Side-chain changes in a minibinder against a Deinococcus KTSC domain

The binder covered a mixed surface on a KTSC domain-containing protein from Deinococcus: strands bearing aromatic and polar side chains, an adjacent helix, and loops carrying a methionine and both acidic and basic residues. All structures and outcomes below were computed, and binding was predicted from a model's assessment of the interface rather than measured.

Target sequence: MSGVTLHPVDSSMMSHIGYDPASKTLTILFHSGKLYDYDGVPQEVYERFLAASSQGSFFRNEIDDCYEYRQVRGRR

Starting binder, 89 residues: SNEENVSRAWRLIRAIRRFVRRARRSGIDPSQARALIALIRRLIREARRIIRSIDDSTSAGKRVSNELYNVIFDLDDLRDELEELLASQ

Computed backbone of the complex, before any changes:
Amino acid sequence: MSGVTLHPVDSSMMSHIGYDPASKTLTILFHSGKLYDYDGVPQEVYERFLAASSQGSFFRNEIDDCYEYRQVRGRR
Amino acid sequence: SNEENVSRAWRLIRAIRRFVRRARRSGIDPSQARALIALIRRLIREARRIIRSIDDSTSAGKRVSNELYNVIFDLDDLRDELEELLASQ
Repeated sequence: MSGVTLHPVDSSMMSHIGYDPASKTLTILFHSGKLYDYDGVPQEVYERFLAASSQGSFFRNEIDDCYEYRQVRGRR
Repeated sequence: SNEENVSRAWRLIRAIRRFVRRARRSGIDPSQARALIALIRRLIREARRIIRSIDDSTSAGKRVSNELYNVIFDLDDLRDELEELLASQ
């Protein structure tokens, strides 16, 4: 996850998303500054997420409460 | 209203944060910590239920939905802190 490239997106909810196909980990940086990892996300779901007209709506409908997740807290 | 629910949620977050600060200084009552963790889980479930009822095709709906997710993210953080405090005892 620390080596995944984050892509900027035009969204009111999140500023960046990224994906590691080897681990199937989706990473979202929210505008709040919180960084989240989502487990077991198929690559096709990530590709649809990146291409969605609204990343916020996609997150709500397809990601939130659909995958195990954790906040990434490397420094406190 | 949804705006009133958001305001109430932020007041609860501030109260829980004050509790965590005191607990770090003087120790934690495990039963109080577990009760707060259970409350946080309920608040997260309720916040998600409200989010799902919002028409997020509108600017106002998007704004409230985004704010409720920010509430959920802070609640996740506070729950993790309480769990860390319990584990340290």

At the start, R48 in binder helix 2 lay against target D64 and D65, and D56 in the following loop engaged target S57 and R60. Helix 3 ran from target M13 across F30, K34 and Y36 to R73 and R76. Each variant was made from, and compared with, the best design so far, termed the template. Changed positions always refer to the binder.

The first variant changed N to V at position 66, F to Q at 73 and D to E at 74, and was predicted to bind better. V66 lost the asparagine's hydrogen bonds to target S12 but still rested on M13. Q73 retained the packing against target F30, K34 and Y36 and the backbone hydrogen bond to Q71, and added a hydrogen bond to S32, so an amide plausibly suited this partly polar site. E74 kept the salt bridge to target K34. Elsewhere, binder R52 met target R60, and binder D80 lost its salt bridge to target R73. The contributions could not be separated, and all three changes entered the template.

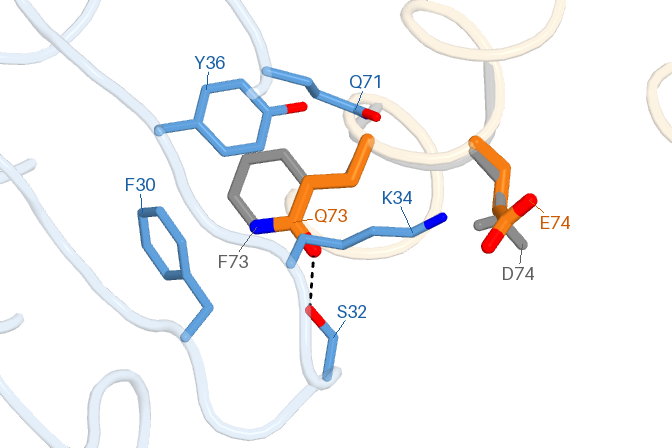
F to Q at 73 and D to E at 74 near target F30, S32, K34, Y36 and Q71, with old side chains gray, new ones orange and target residues blue. Each close-up shows one of several predicted models, with close polar atoms joined by dashes; the description keeps to bonds found in a majority of the models.

With I to V at position 72, Q to N at 73 and E to R at 81, predicted binding was greatly reduced. No reliable pose emerged, so only the former contacts offered clues. Binder I72 and E81 had only grazed the target, whereas the shorter N73 may have failed to span Q73's site between target S32 and Y36.

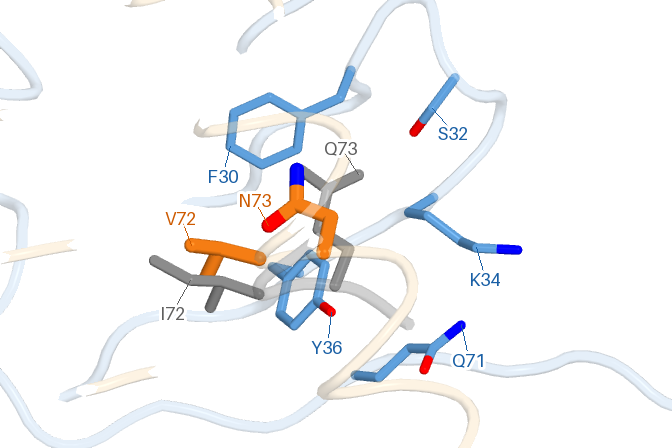
Q to N at 73 and I to V at 72, with target F30, S32, K34, Y36 and Q71.

Changing I to V at position 13, S to T at 65 and D to L at 77 was favored by the calculation. Position 13 made no lasting target contact, and T65 just brushed target M13. D77, by then only skimming target K34, Q71 and R76, gave way to a leucine that lay against target R73, perhaps using the arginine's nonpolar stem. Binder R48 gained a salt bridge to target D65, while binder E84 lost one to R76. All three changes were carried forward, with none individually credited.

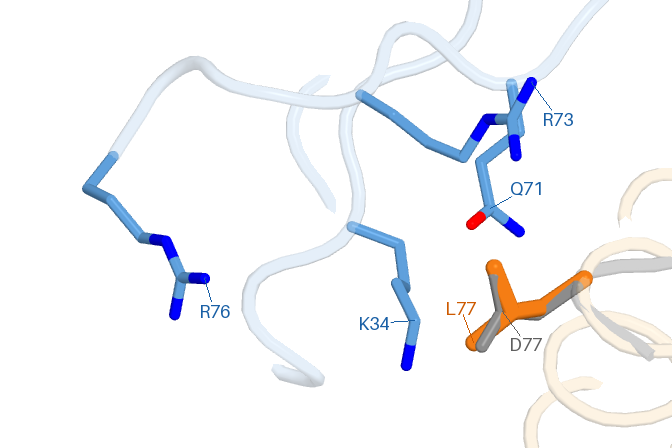
D to L at 77, with target K34, Q71, R73 and R76.

A variant with R to V at position 48, N to S at 70 and Q to N at 73 was predicted to bind far worse, and could not be placed with confidence. Valine could replace neither R48's salt bridges to target D64 and D65 nor its hydrogen bond to target Y69. N70 had been marginal, but the shortening at 73 was a second suspect.

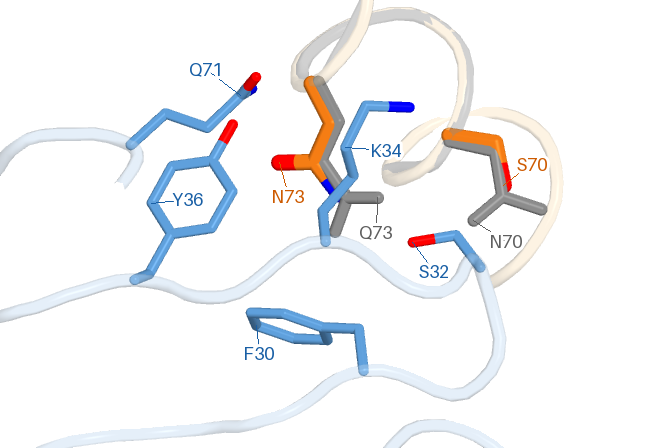
Q to N at 73 and N to S at 70, overlaid on the template pose with target F30, S32, K34, Y36 and Q71.

D to N at positions 56 and 80, with E to D at 84, was strongly disfavored. The binding mode became uncertain. Neutralizing D56 removed the charge that paired with target R60, and shortening E84 may have put target R73 out of reach. D80 had made little contact.

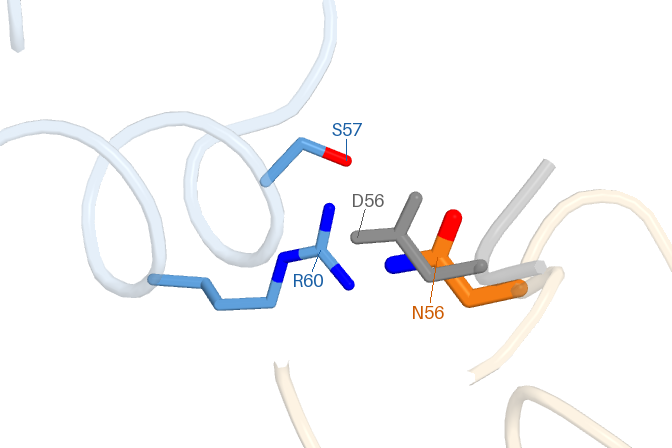
D to N at 56, overlaid on the template pose with target S57 and R60.

The combination of V to I at position 66, N to T at 70 and D to F at 76 was far inferior by the score and gave no dependable complex. D76 had hydrogen-bonded to target Y36 and Y69, whose hydroxyls are natural partners for a carboxylate. Phenylalanine offered bulk without those bonds. The other changes lay by target M13 and S32.

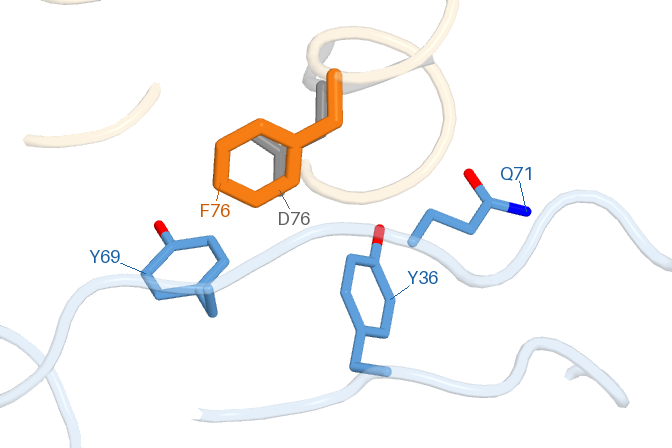
D to F at 76, with target Y36, Y69 and Q71.

Predicted binding fell sharply with R to H at position 48, K to Q at 62 and D to M at 76, leaving the pose unresolved. Histidine, shorter and mostly neutral, was probably a poor partner for target D64 and D65, and methionine lacked the carboxylate that had engaged the target's tyrosines. K62 had no persistent contact to lose.

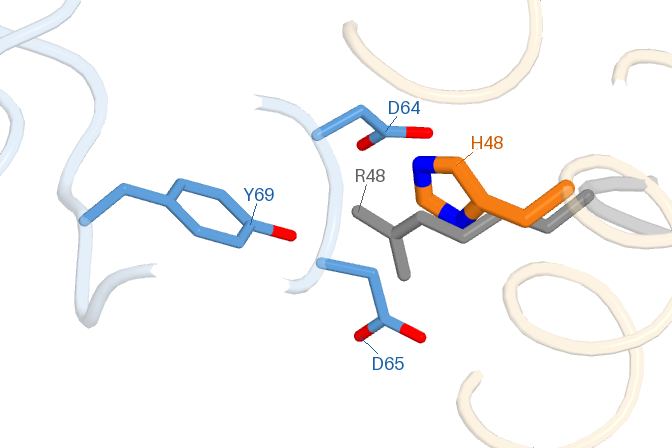
R to H at 48, overlaid on the template pose with target D64, D65 and Y69.

R to I at position 48, Q to E at 73 and E to P at 84 gave a design predicted to bind much worse, with no credible placement. The charge pairs at 48 and 84 were forfeited, and proline may have disturbed helix 3. E73 kept glutamine's shape but put a charge beside target F30 and Y36, where desolvation could be costly.

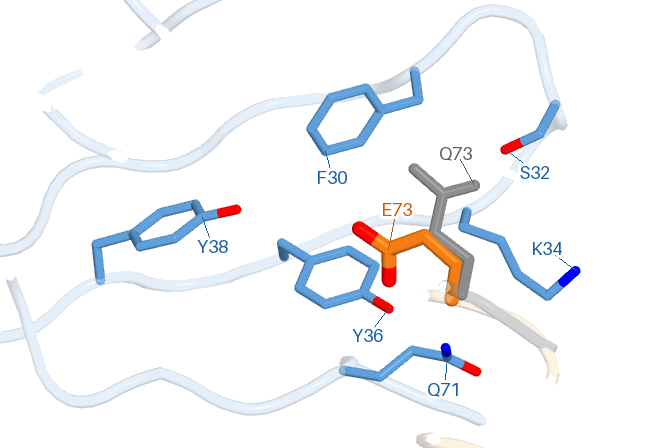
Q to E at 73, overlaid on the template pose with target F30, S32, K34, Y36, Y38 and Q71.

The calculation heavily disfavored Y to N at position 69, Q to T at 73 and L to S at 77, and settled on no pose. Binder Y69 had lain against target M13, F59 and D64 and hydrogen-bonded to D64. All three replacements were smaller, which presumably thinned the packing along helix 3.

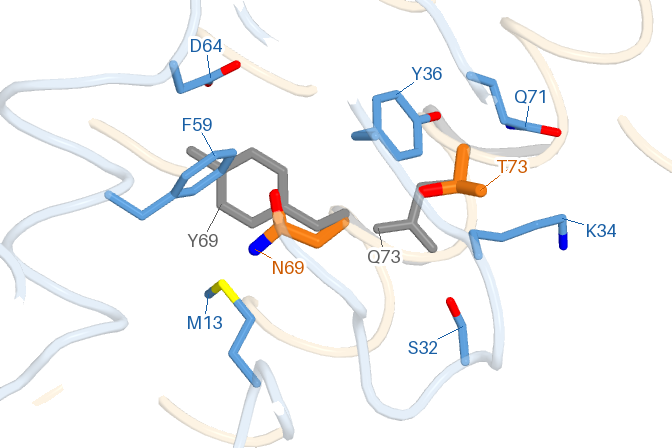
Q to T at 73 and Y to N at 69, overlaid on the template pose with target M13, S32, K34, Y36, F59, D64 and Q71.

After R to M at position 52, Y to F at 69 and L to F at 77, predicted binding was much reduced and the arrangement was doubtful. In the template, R52 formed a salt bridge with target D64 and hydrogen bonds to the backbone of R60 and D64. Losing it along with the hydroxyl of binder Y69 plausibly left D64 short of partners. F77 also added bulk beside target R73.

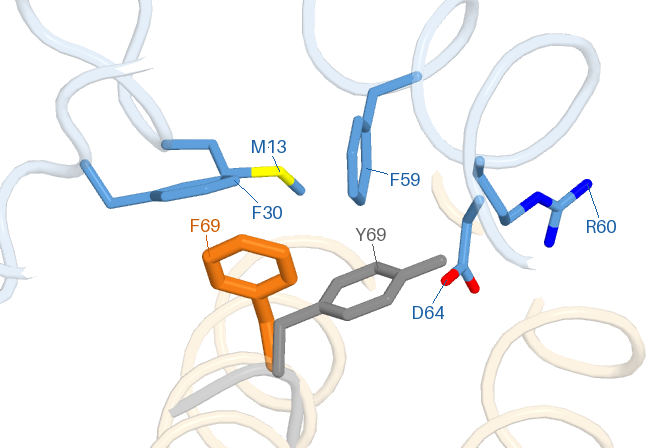
Y to F at 69, overlaid on the template pose with target M13, F30, F59, R60 and D64.

R to F at position 48, I to L at 51 and L to N at 77 proved far inferior by the score, without a trustworthy pose. An aromatic ring could not supply R48's positive charge. I51 had packed against target R60 and shared a backbone hydrogen bond with it, a fit that different branching might alter. N77 offered target R73 less nonpolar surface.

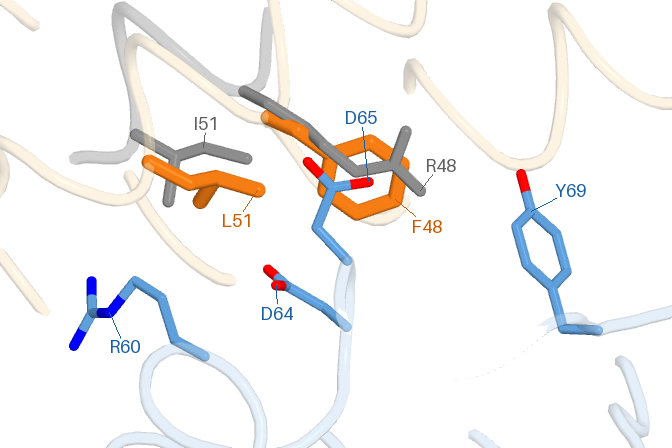
R to F at 48 and I to L at 51, with target R60, D64, D65 and Y69.

A variant carrying K to L at position 62, E to D at 74 and L to H at 77 was predicted to bind much worse and was not docked convincingly. The contacts did not readily explain this: K62 made no stable contact, and D74 had paired with target K34 in the starting design. Histidine against target R73 was a possible cause.

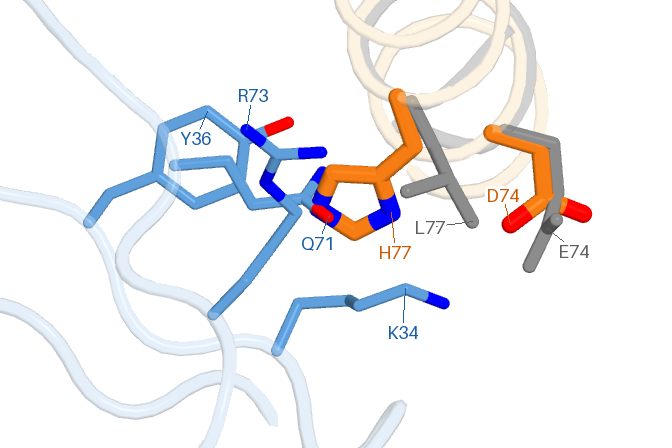
L to H at 77 and E to D at 74, overlaid on the template pose with target K34, Y36, Q71 and R73.

With I to V at position 51, E to Q at 74 and D to Y at 80, predicted binding was reduced, though less drastically. V51 preserved the contacts with target R60. Neutral Q74 lost the salt bridge and hardly reached target K34. Y80 packed against and hydrogen-bonded to target R73, while binder L77 lost its hold there. The new contacts apparently did not offset those losses.

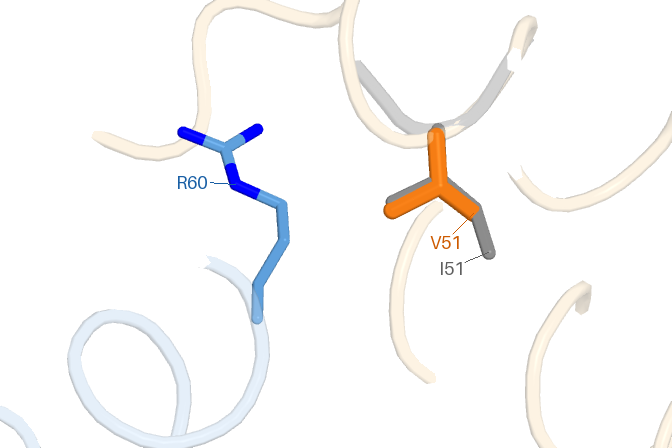
I to V at 51, with target R60.

T to I at position 65, N to E at 70 and L to D at 77 left predicted binding essentially unchanged. I65 and binder Y69 gained packing against target R60, and E70 against S32. D77 traded the leucine's contact with target R73 for salt bridges to K34 and R76, suggesting that this basic edge could be engaged in either way. The template was retained.

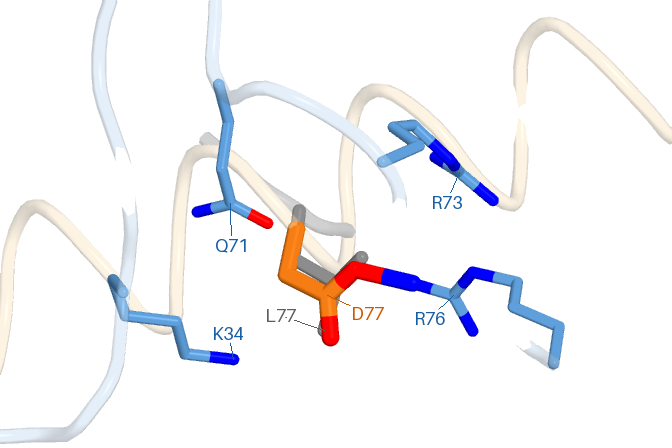
L to D at 77, with target K34, Q71, R73 and R76.

V to I at position 66, D to S at 76 and E to T at 84 was strongly disfavored, and no firm pose was found. Serine can hydrogen-bond but was perhaps too short to bridge target Y36 and Y69. T84 gave up the salt bridge to target R73, and I66 added bulk at M13.

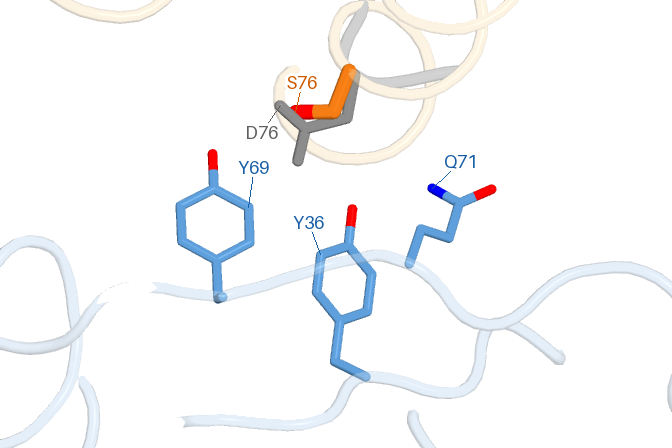
D to S at 76, overlaid on the template pose with target Y36, Y69 and Q71.

Predicted binding dropped steeply with R to M at position 48, I to L at 51 and E to K at 74, and the binder's position became indeterminate. Methionine kept much of arginine's length but no charge for target D64 and D65. L51 reshaped the contact with target R60, and K74 would be expected to repel target K34.

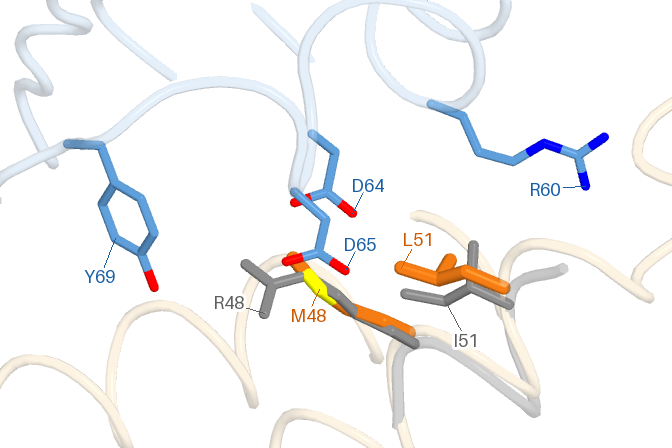
R to M at 48 and I to L at 51, overlaid on the template pose with target R60, D64, D65 and Y69.

Changing V to A at position 66, Y to F at 69 and D to A at 80 was far inferior by the score, with no well-defined complex. A66 offered less surface to target M13, and F69 could not hydrogen-bond to target D64. Since D80 was peripheral, the first two changes were the likelier causes.

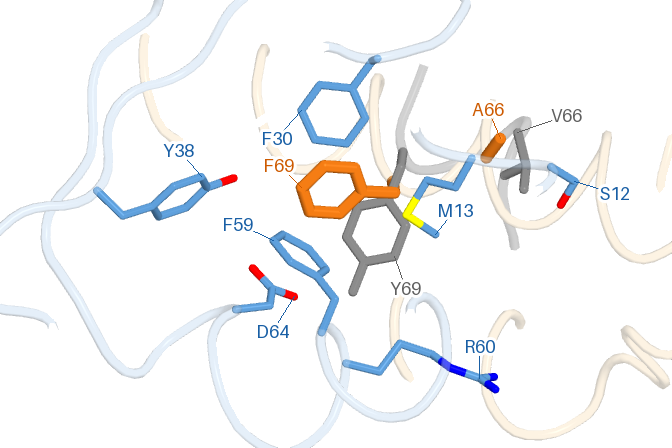
Y to F at 69 and V to A at 66, with target S12, M13, F30, Y38, F59, R60 and D64.

The calculation strongly disfavored K to T at position 62, Q to W at 73 and E to L at 84, yielding no secure pose. The site by target F30, K34 and Y36 had accepted phenylalanine, but tryptophan may have been too large. L84 could not form a salt bridge with target R73.

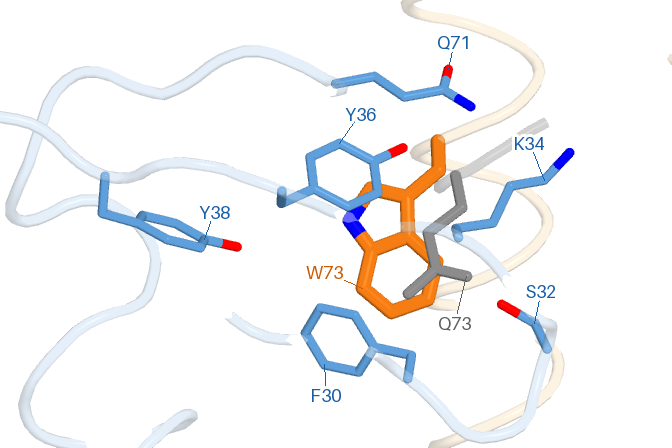
Q to W at 73, with target F30, S32, K34, Y36, Y38 and Q71.

Y to I at position 69, D to S at 76 and E to L at 84 was predicted to bind far worse and left the pose in doubt. Isoleucine lacked the ring that met target M13 and F59 and the hydroxyl that met D64. The acids facing the target's tyrosines and R73 were removed as well.

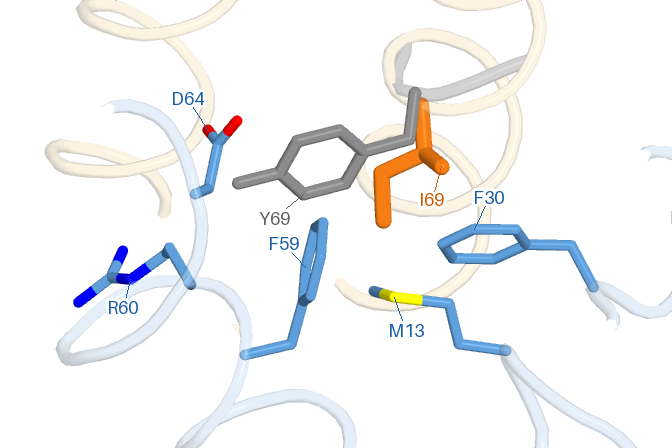
Y to I at 69, overlaid on the template pose with target M13, F30, F59, R60 and D64.

The best design overall was the third variant, which carried V13, T65, V66, Q73, E74 and L77. It had a confidently modelled interface and was predicted to bind far better than the starting design.

Final binder: SNEENVSRAWRLVRAIRRFVRRARRSGIDPSQARALIALIRRLIREARRIIRSIDDSTSAGKRVTVELYNVIQELDLLRDELEELLASQ

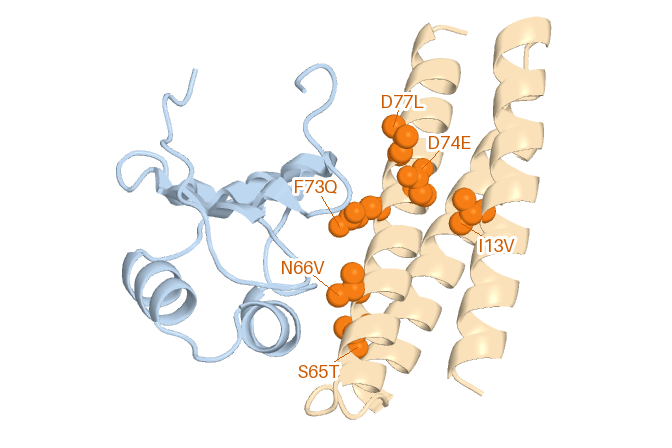
The whole final complex, with the target pale blue, the binder pale orange and side chains differing from the start as orange spheres.

Because changes always came in groups, preferences at single positions remained inferences. The predictions favored binder arginines at 48 and 52 facing the target's acidic D64 and D65 loop, and binder acids at 56, 74 and 84 facing target R60, K34 and R73, respectively. Target R60 also met binder I51 and was held by backbone hydrogen bonds involving positions 51 and 54.

Along helix 3, they favored a compact valine at 66 against target M13, a tyrosine at 69 combining packing with a hydrogen bond to target D64, a glutamine at 73 spanning target F30, S32, K34 and Y36, and an aspartate at 76 between target Y36 and Y69. Position 77 accommodated leucine or aspartate. The predictions argued against removing or reversing the paired charges, losing the hydroxyl at 69 or the carboxylate at 76, and placing a short, charged or very bulky side chain at 73.